A nanobody against the allosteric domain of LeuA

The target is the allosteric (dimerisation) domain of a LeuA-type 2-isopropylmalate synthase protein from Actinomycetota. The site spans strands, an adjoining helix and nearby loops, where hydrophobic side chains lie among charged ones.

Target sequence: MFERPAIISIEESAAEDHTRVAITLSWHDERYRGEAVGLSDPALRPRLVGEATLRAVEQVAHNRIRLRLGAVATTDLGPSQVAMAQVELDGDNGPFVGSALLKDRDASAATVRAVLDAINRRLEQVL

Starting nanobody: QVQLQQSGGGLVQAGGSLRLSCAASGRIFRYFPYGWFRQAPGKEREFVGGISVDSDDITYADSVRGRFTISRDDAKATVYLQMNSLKPEDTAVYYCATVGVSGYYDYYGDFYIWGQGTQVTVSS

Numbering runs sequentially along each chain and follows no antibody scheme. All structures and binding changes here are computed predictions, not experimental observations.

At the start, the nanobody's CDR3 runs along target V37 to L39 and reaches the helix bearing L44, R47, L48 and E51, while CDR1 rests on target H18 and V37 to L39. Each round makes one or more swaps in the parent, the best nanobody so far.

The first round is V101L, at a CDR3 valine lying against target L44, R47, L48 and E51. The calculation strongly disfavors it, and no reliable binding arrangement emerges. Leucine branches farther from the backbone than valine, a shape that may fit poorly against the helix.

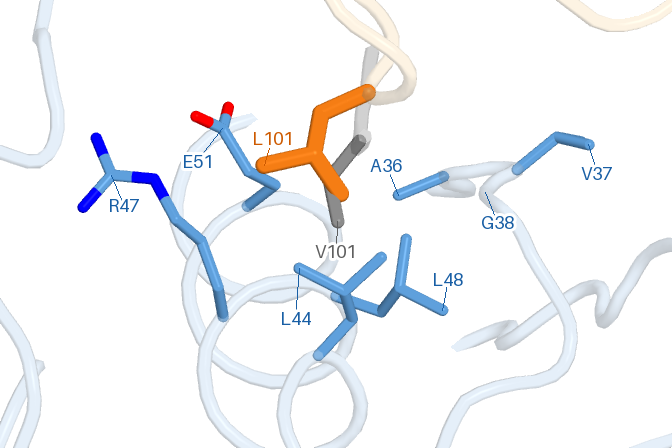
V101L near target L44, R47, L48 and E51, with the old side chain gray, the new one orange and target residues blue. Each close-up shows one of several predicted models, with close polar atoms joined by dashes; the text follows the consensus of the predictions, so the two can differ.

Round 2, S102L, replaces a CDR3 serine whose backbone and side chain both hydrogen-bond to the backbone of target V37. It is expected to reduce affinity. Leucine keeps the backbone pairing and touches V37, but cannot make the side-chain bond, and binder Y105 stops packing on target R47. The hydroxyl seems worth more than added hydrophobic surface.

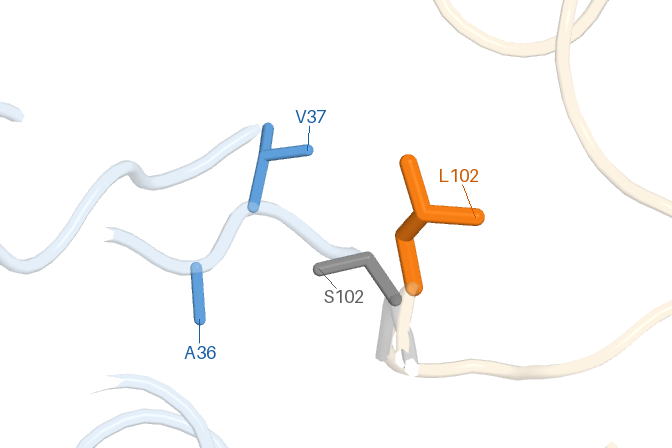
S102L beside target A36 and V37.

Round 3 combines G100V and Y104R in CDR3. G100 pairs backbone to backbone with target L39, and Y104 lies on target R66 and R68. The pair comes out far behind in the prediction. The valine keeps the pairing and touches L39 and L44, while binder V2 and F29 leave L39. The arginine forms a salt bridge with target E58 but sits near the like charges of R55 and R66. Either swap could be responsible.

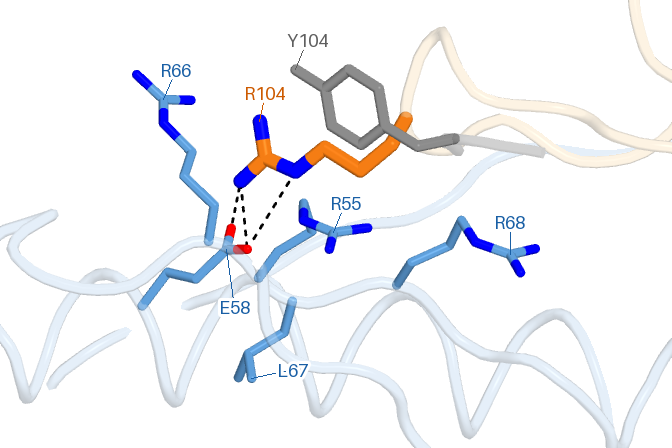
Y104R among target R55, E58, R66 and R68.

G103Q and Y107K make up round 4. In CDR3, G103 only grazes target E51 and R55, and Y107 has no lasting contact. Together they are expected to reduce affinity sharply. The glutamine hydrogen-bonds to target R47 and meets E51, the lysine finds no partner, and CDR1 shifts, with F29 again leaving target L39. That shift may outweigh the new contacts.

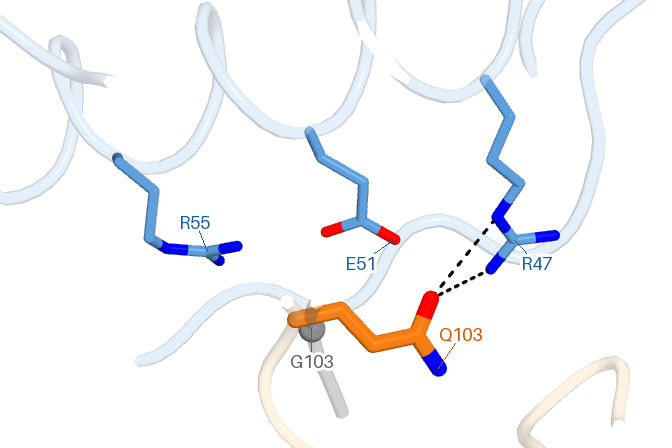
G103Q near target R47, E51 and R55.

In round 5, F29Y alters the CDR1 ring resting on target L39, and S102G removes the side chain bonded to target V37. The combination is heavily disfavored by the calculation, which cannot place the nanobody with confidence. Losing the serine's bond may contribute, though its effect cannot be separated from the tyrosine's.

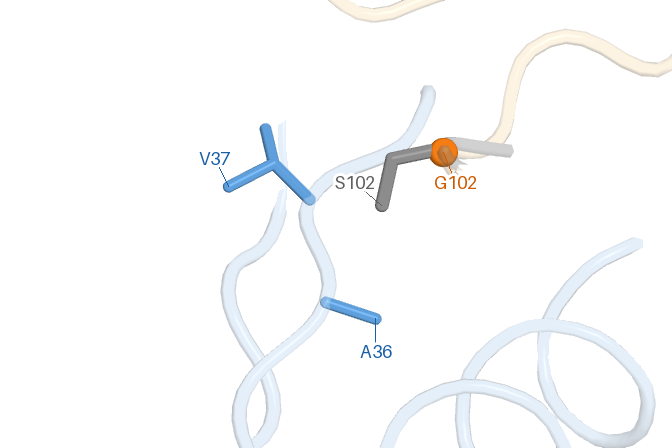
S102G next to target A36 and V37.

Round 6 tests G100V alone, at the glycine paired with target L39. It falls far behind in the prediction and yields no dependable complex. This swap is thus damaging by itself, perhaps because close backbone pairing leaves little room for a side chain.

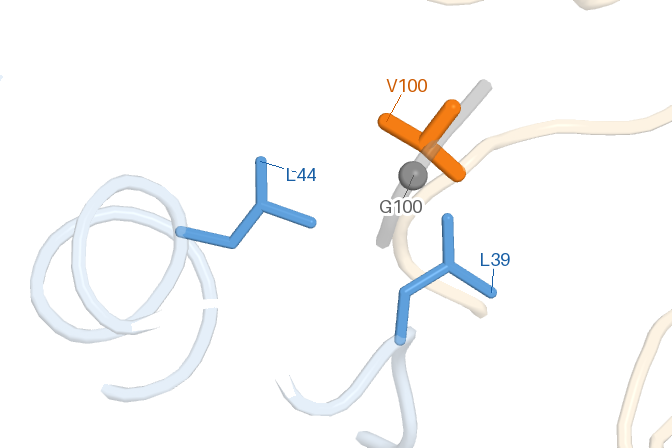
G100V beside target L39 and L44.

Round 7 joins G100V with G103Q, changing the glycines by target L39 and by E51 and R55. A large drop in affinity is expected, again without a credible placement. The valine alone could account for this, so little is learned about the glutamine.

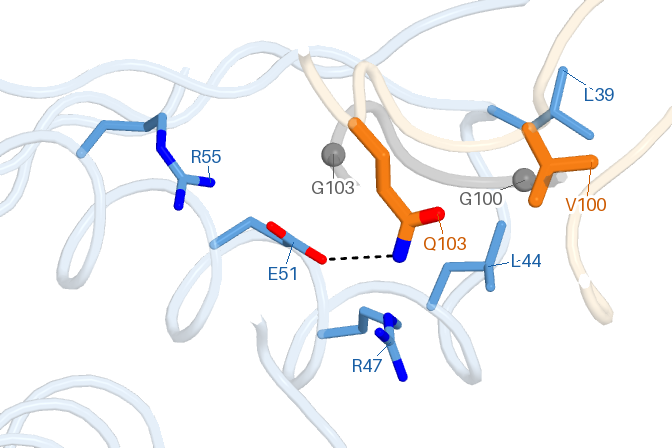
G100V and G103Q with target L39, L44, R47, E51 and R55.

Round 8 brings V101I, at the valine against the target helix, and D106S, at a CDR3 aspartate that just brushes target R68. The pair is expected to enhance affinity and becomes the parent. Isoleucine keeps the helix contacts and adds target G38, while the serine hydrogen-bonds to target E88, which an aspartate would tend to repel. Binder F32 moves from target V37 to G38 and L39, and D57 in CDR2 gains a salt bridge to target R66. Both swaps are plausible contributors, and neither can claim the gain alone.

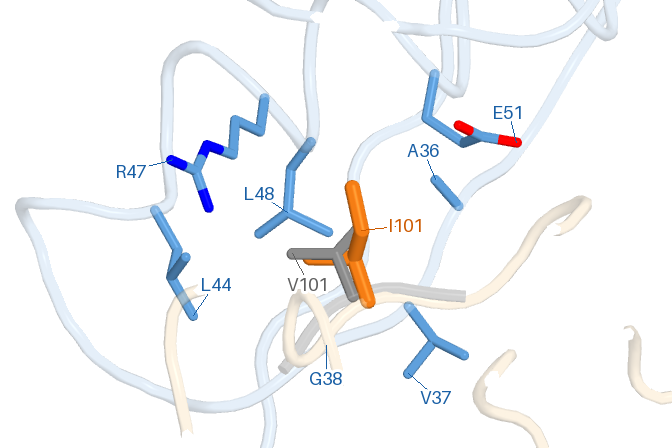
V101I among target G38, L44, R47, L48 and E51.

Round 9 pairs I28V with G103Q. In this parent, I28 of CDR1 touches target H18 and V37, and G103 still skims E51 and R55. The calculation disfavors the result by a wide margin. The shorter valine retains only H18, and the glutamine leans on E51. Binder F29 loses target L39, I101 loses G38 and D57 loses R68, suggesting a disturbance across the loops.

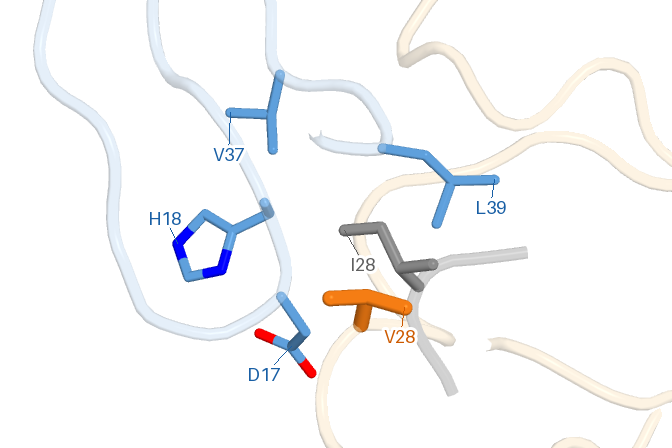
I28V near target D17, H18, V37 and L39.

In round 10, G103Q accompanies Y104R, replacing the glycine near target E51 and the tyrosine now spread over target R55, R66 and R68. This design comes out behind in the prediction. Glutamine contacts E51, and arginine bridges to E58 while remaining near R55 and R66. Binder I28 and F29 slip off target V37 and L39, as in round 9, which casts suspicion on the shared glutamine.

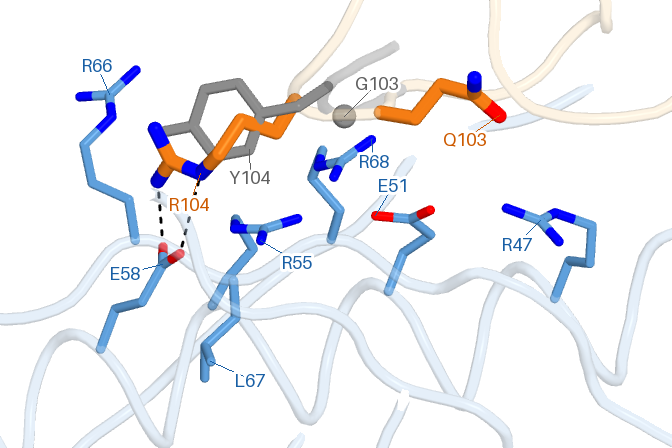
G103Q and Y104R with target R47, E51, R55, E58, R66 and R68.

Round 11, G100Q, puts a flexible polar side chain on the residue paired with target L39. It is expected to reduce affinity greatly, and no trustworthy complex results. Since glutamine and valine both fare badly, the likely trouble is having a side chain here at all.

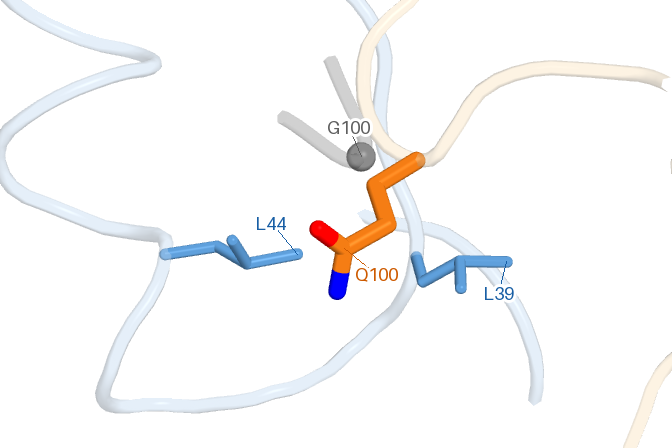
G100Q beside target L39 and L44.

Round 12 is I101T, at the isoleucine touching target G38, L44, R47, L48 and E51. The calculation favors it, and it is carried forward in the new parent. Threonine gives up L44 and E51, keeps the rest and hydrogen-bonds to R47, which binder V99 now also touches. Like valine and isoleucine, and unlike leucine, threonine branches at its first side-chain carbon. It probably preserves a suitable shape while adding a polar partner for the arginine.

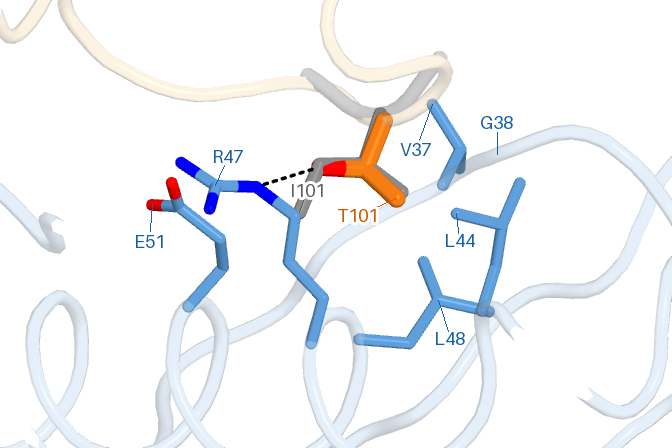
I101T among target G38, L44, R47, L48 and E51.

Round 13 isolates G103Q, at the glycine lightly touching target E51 and R55. The prediction puts it far behind. Glutamine nestles against target E51, R68 and L69, with hydrogen bonds involving E51 and the L69 backbone. Yet binder I28 and F29 lose target V37 and L39, and D54 in CDR2 loses its salt bridge to R66. Making room for the side chain apparently costs more than its contacts return.

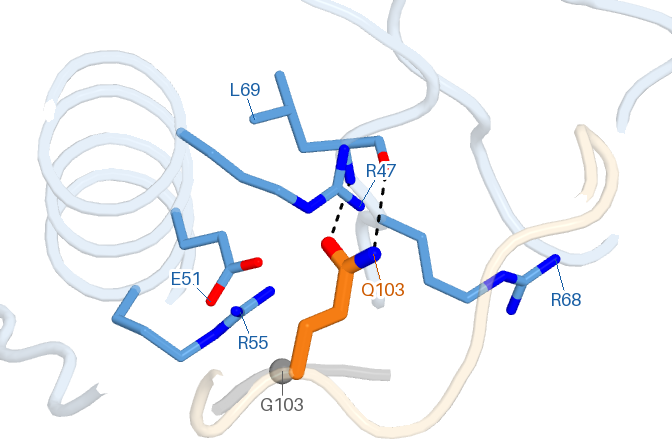
G103Q with target R47, E51, R55, R68 and L69.

Round 14 applies G100V to the current parent, where the glycine still pairs with target L39. It is strongly disfavored by the calculation. Valine keeps the pairing and touches L39 and L44, but I28, F29 and D54 lose the same contacts as in round 13. Added bulk at either glycine seems to unseat the neighboring loops.

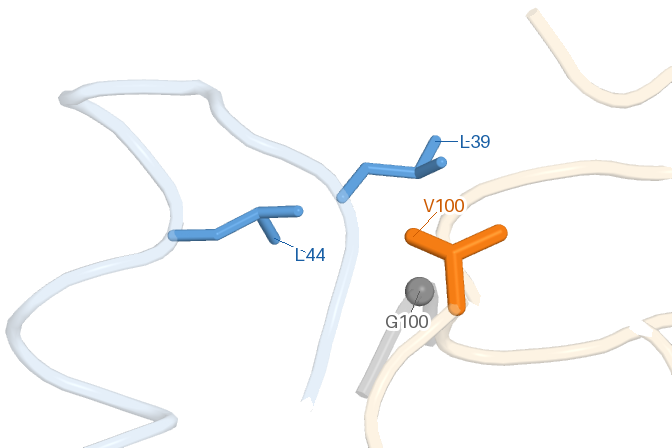
G100V against target L39 and L44.

Round 15 combines I28V, at the contact with target H18 and V37, and Y104R, at the contact with target R55, R66 and R68. The design comes out about level in the prediction, and the parent stays. Valine loses V37. Arginine lies along R66 and R68, bridges to E58 and hydrogen-bonds to the L67 backbone, gains that nearby positive charge may offset.

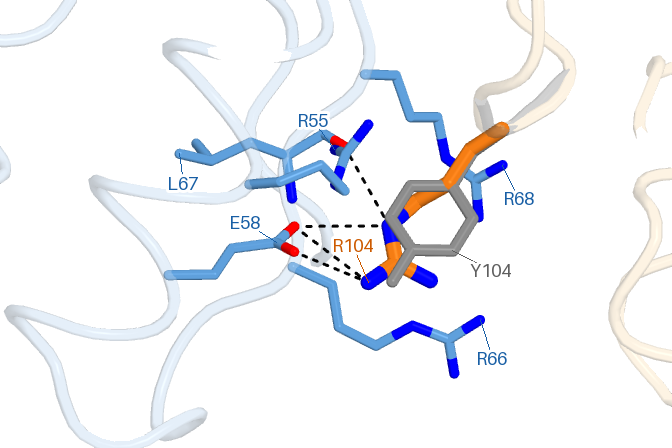
Y104R with target R55, E58, R66, L67 and R68.

Round 16 makes Y104R alone, replacing the ring that covers those target arginines. Affinity is expected to stay essentially unchanged, so the tyrosine is kept. The arginine makes the same contacts as in round 15, while binder D54 loses target R66. Attraction and repulsion seem to cancel, and comparing the two rounds suggests that I28V matters little.

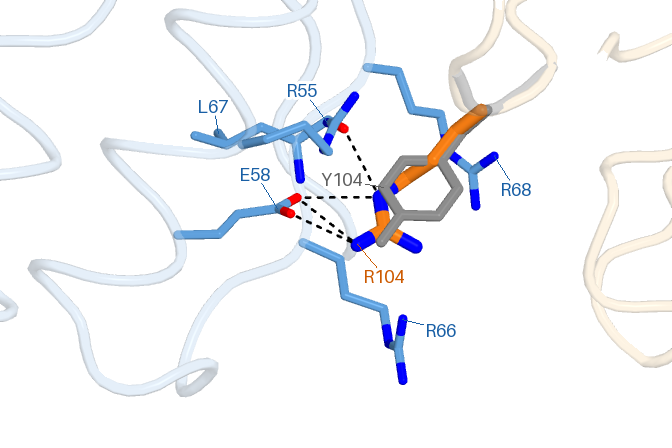
Y104R amid target R55, E58, R66, L67 and R68.

Round 17, F32L, changes the CDR1 ring lying on target G38 and L39. It trails far behind in the prediction. Leucine makes no persistent contact, binder D54 loses target R66, and new backbone bonds from binder Y107 and Y108 to target E88 do not compensate. A broad ring probably reaches the flat surface over G38 where leucine cannot.

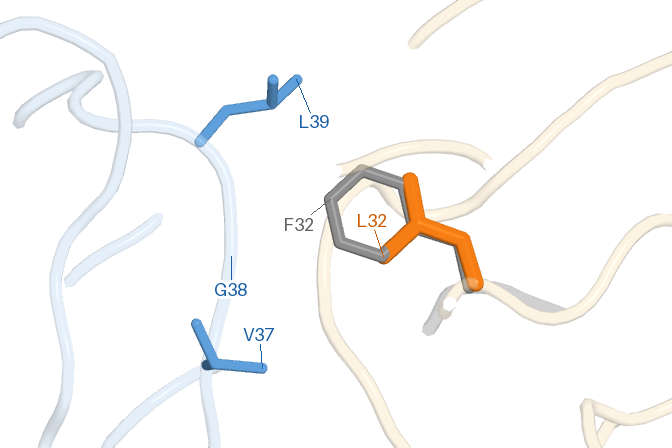
F32L near target V37, G38 and L39.

Round 18 couples Y104D, at the tyrosine over target R55, R66 and R68, with Y108R, at a CDR3 tyrosine resting on target Q86, E88 and P95. The pair is expected to reduce affinity substantially. Aspartate bridges to R66 and touches R68, but the arginine scarcely reaches E88, and binder I28 and F29 lose target V37 and L39. Matching charges seems not to replace the rings' packing, though the blame cannot be divided.

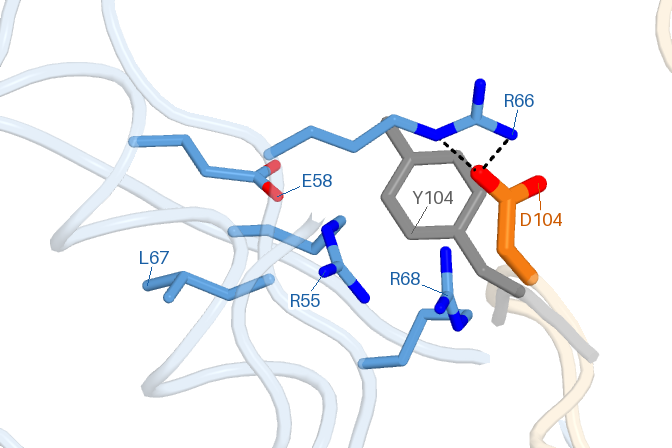
Y104D among target R55, E58, R66 and R68.

The best design overall is the parent from round 12, carrying V101T and D106S relative to the start. It comes out far ahead of the starting nanobody in the prediction, with a confidently modelled interface.

Final nanobody: QVQLQQSGGGLVQAGGSLRLSCAASGRIFRYFPYGWFRQAPGKEREFVGGISVDSDDITYADSVRGRFTISRDDAKATVYLQMNSLKPEDTAVYYCATVGTSGYYSYYGDFYIWGQGTQVTVSS

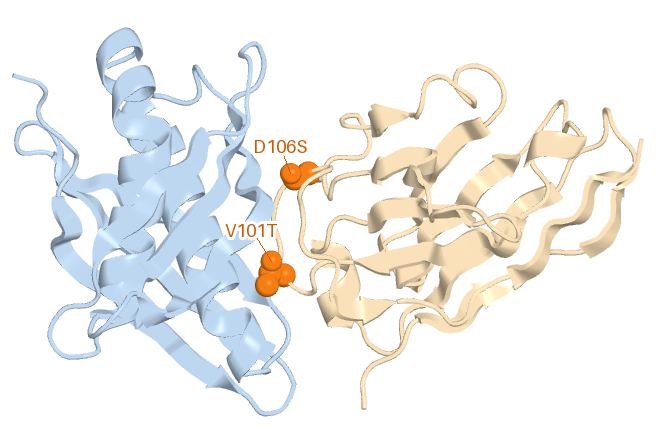
The whole final complex, with the target pale blue, the nanobody pale orange and side chains that differ from the start as orange spheres.

For this target, the predictions favor a CDR3 that pairs closely with the backbone of target V37 and L39. That means glycine at binder 100 and serine at 102, with a second glycine at 103 near the helix. At 101 they favor an early-branching side chain, best of all threonine, which can bond to target R47. Serine at 106, facing target E88, belongs to the favored design, although it is never tested alone.

Around this core, the predictions favor the F32 ring on target G38 and L39. The best design also keeps binder F29, Y112 and I113 around target L39 and L44, Y108 on Q86, E88 and P95, and D54 and D57 beside R66 and R68. Position 104 accepts tyrosine or arginine, and 28 appears to tolerate valine. The calculations argue against leucine at 32, 101 or 102, and against filling either glycine position, where new local contacts tend to come at the expense of CDR1's hold on the target.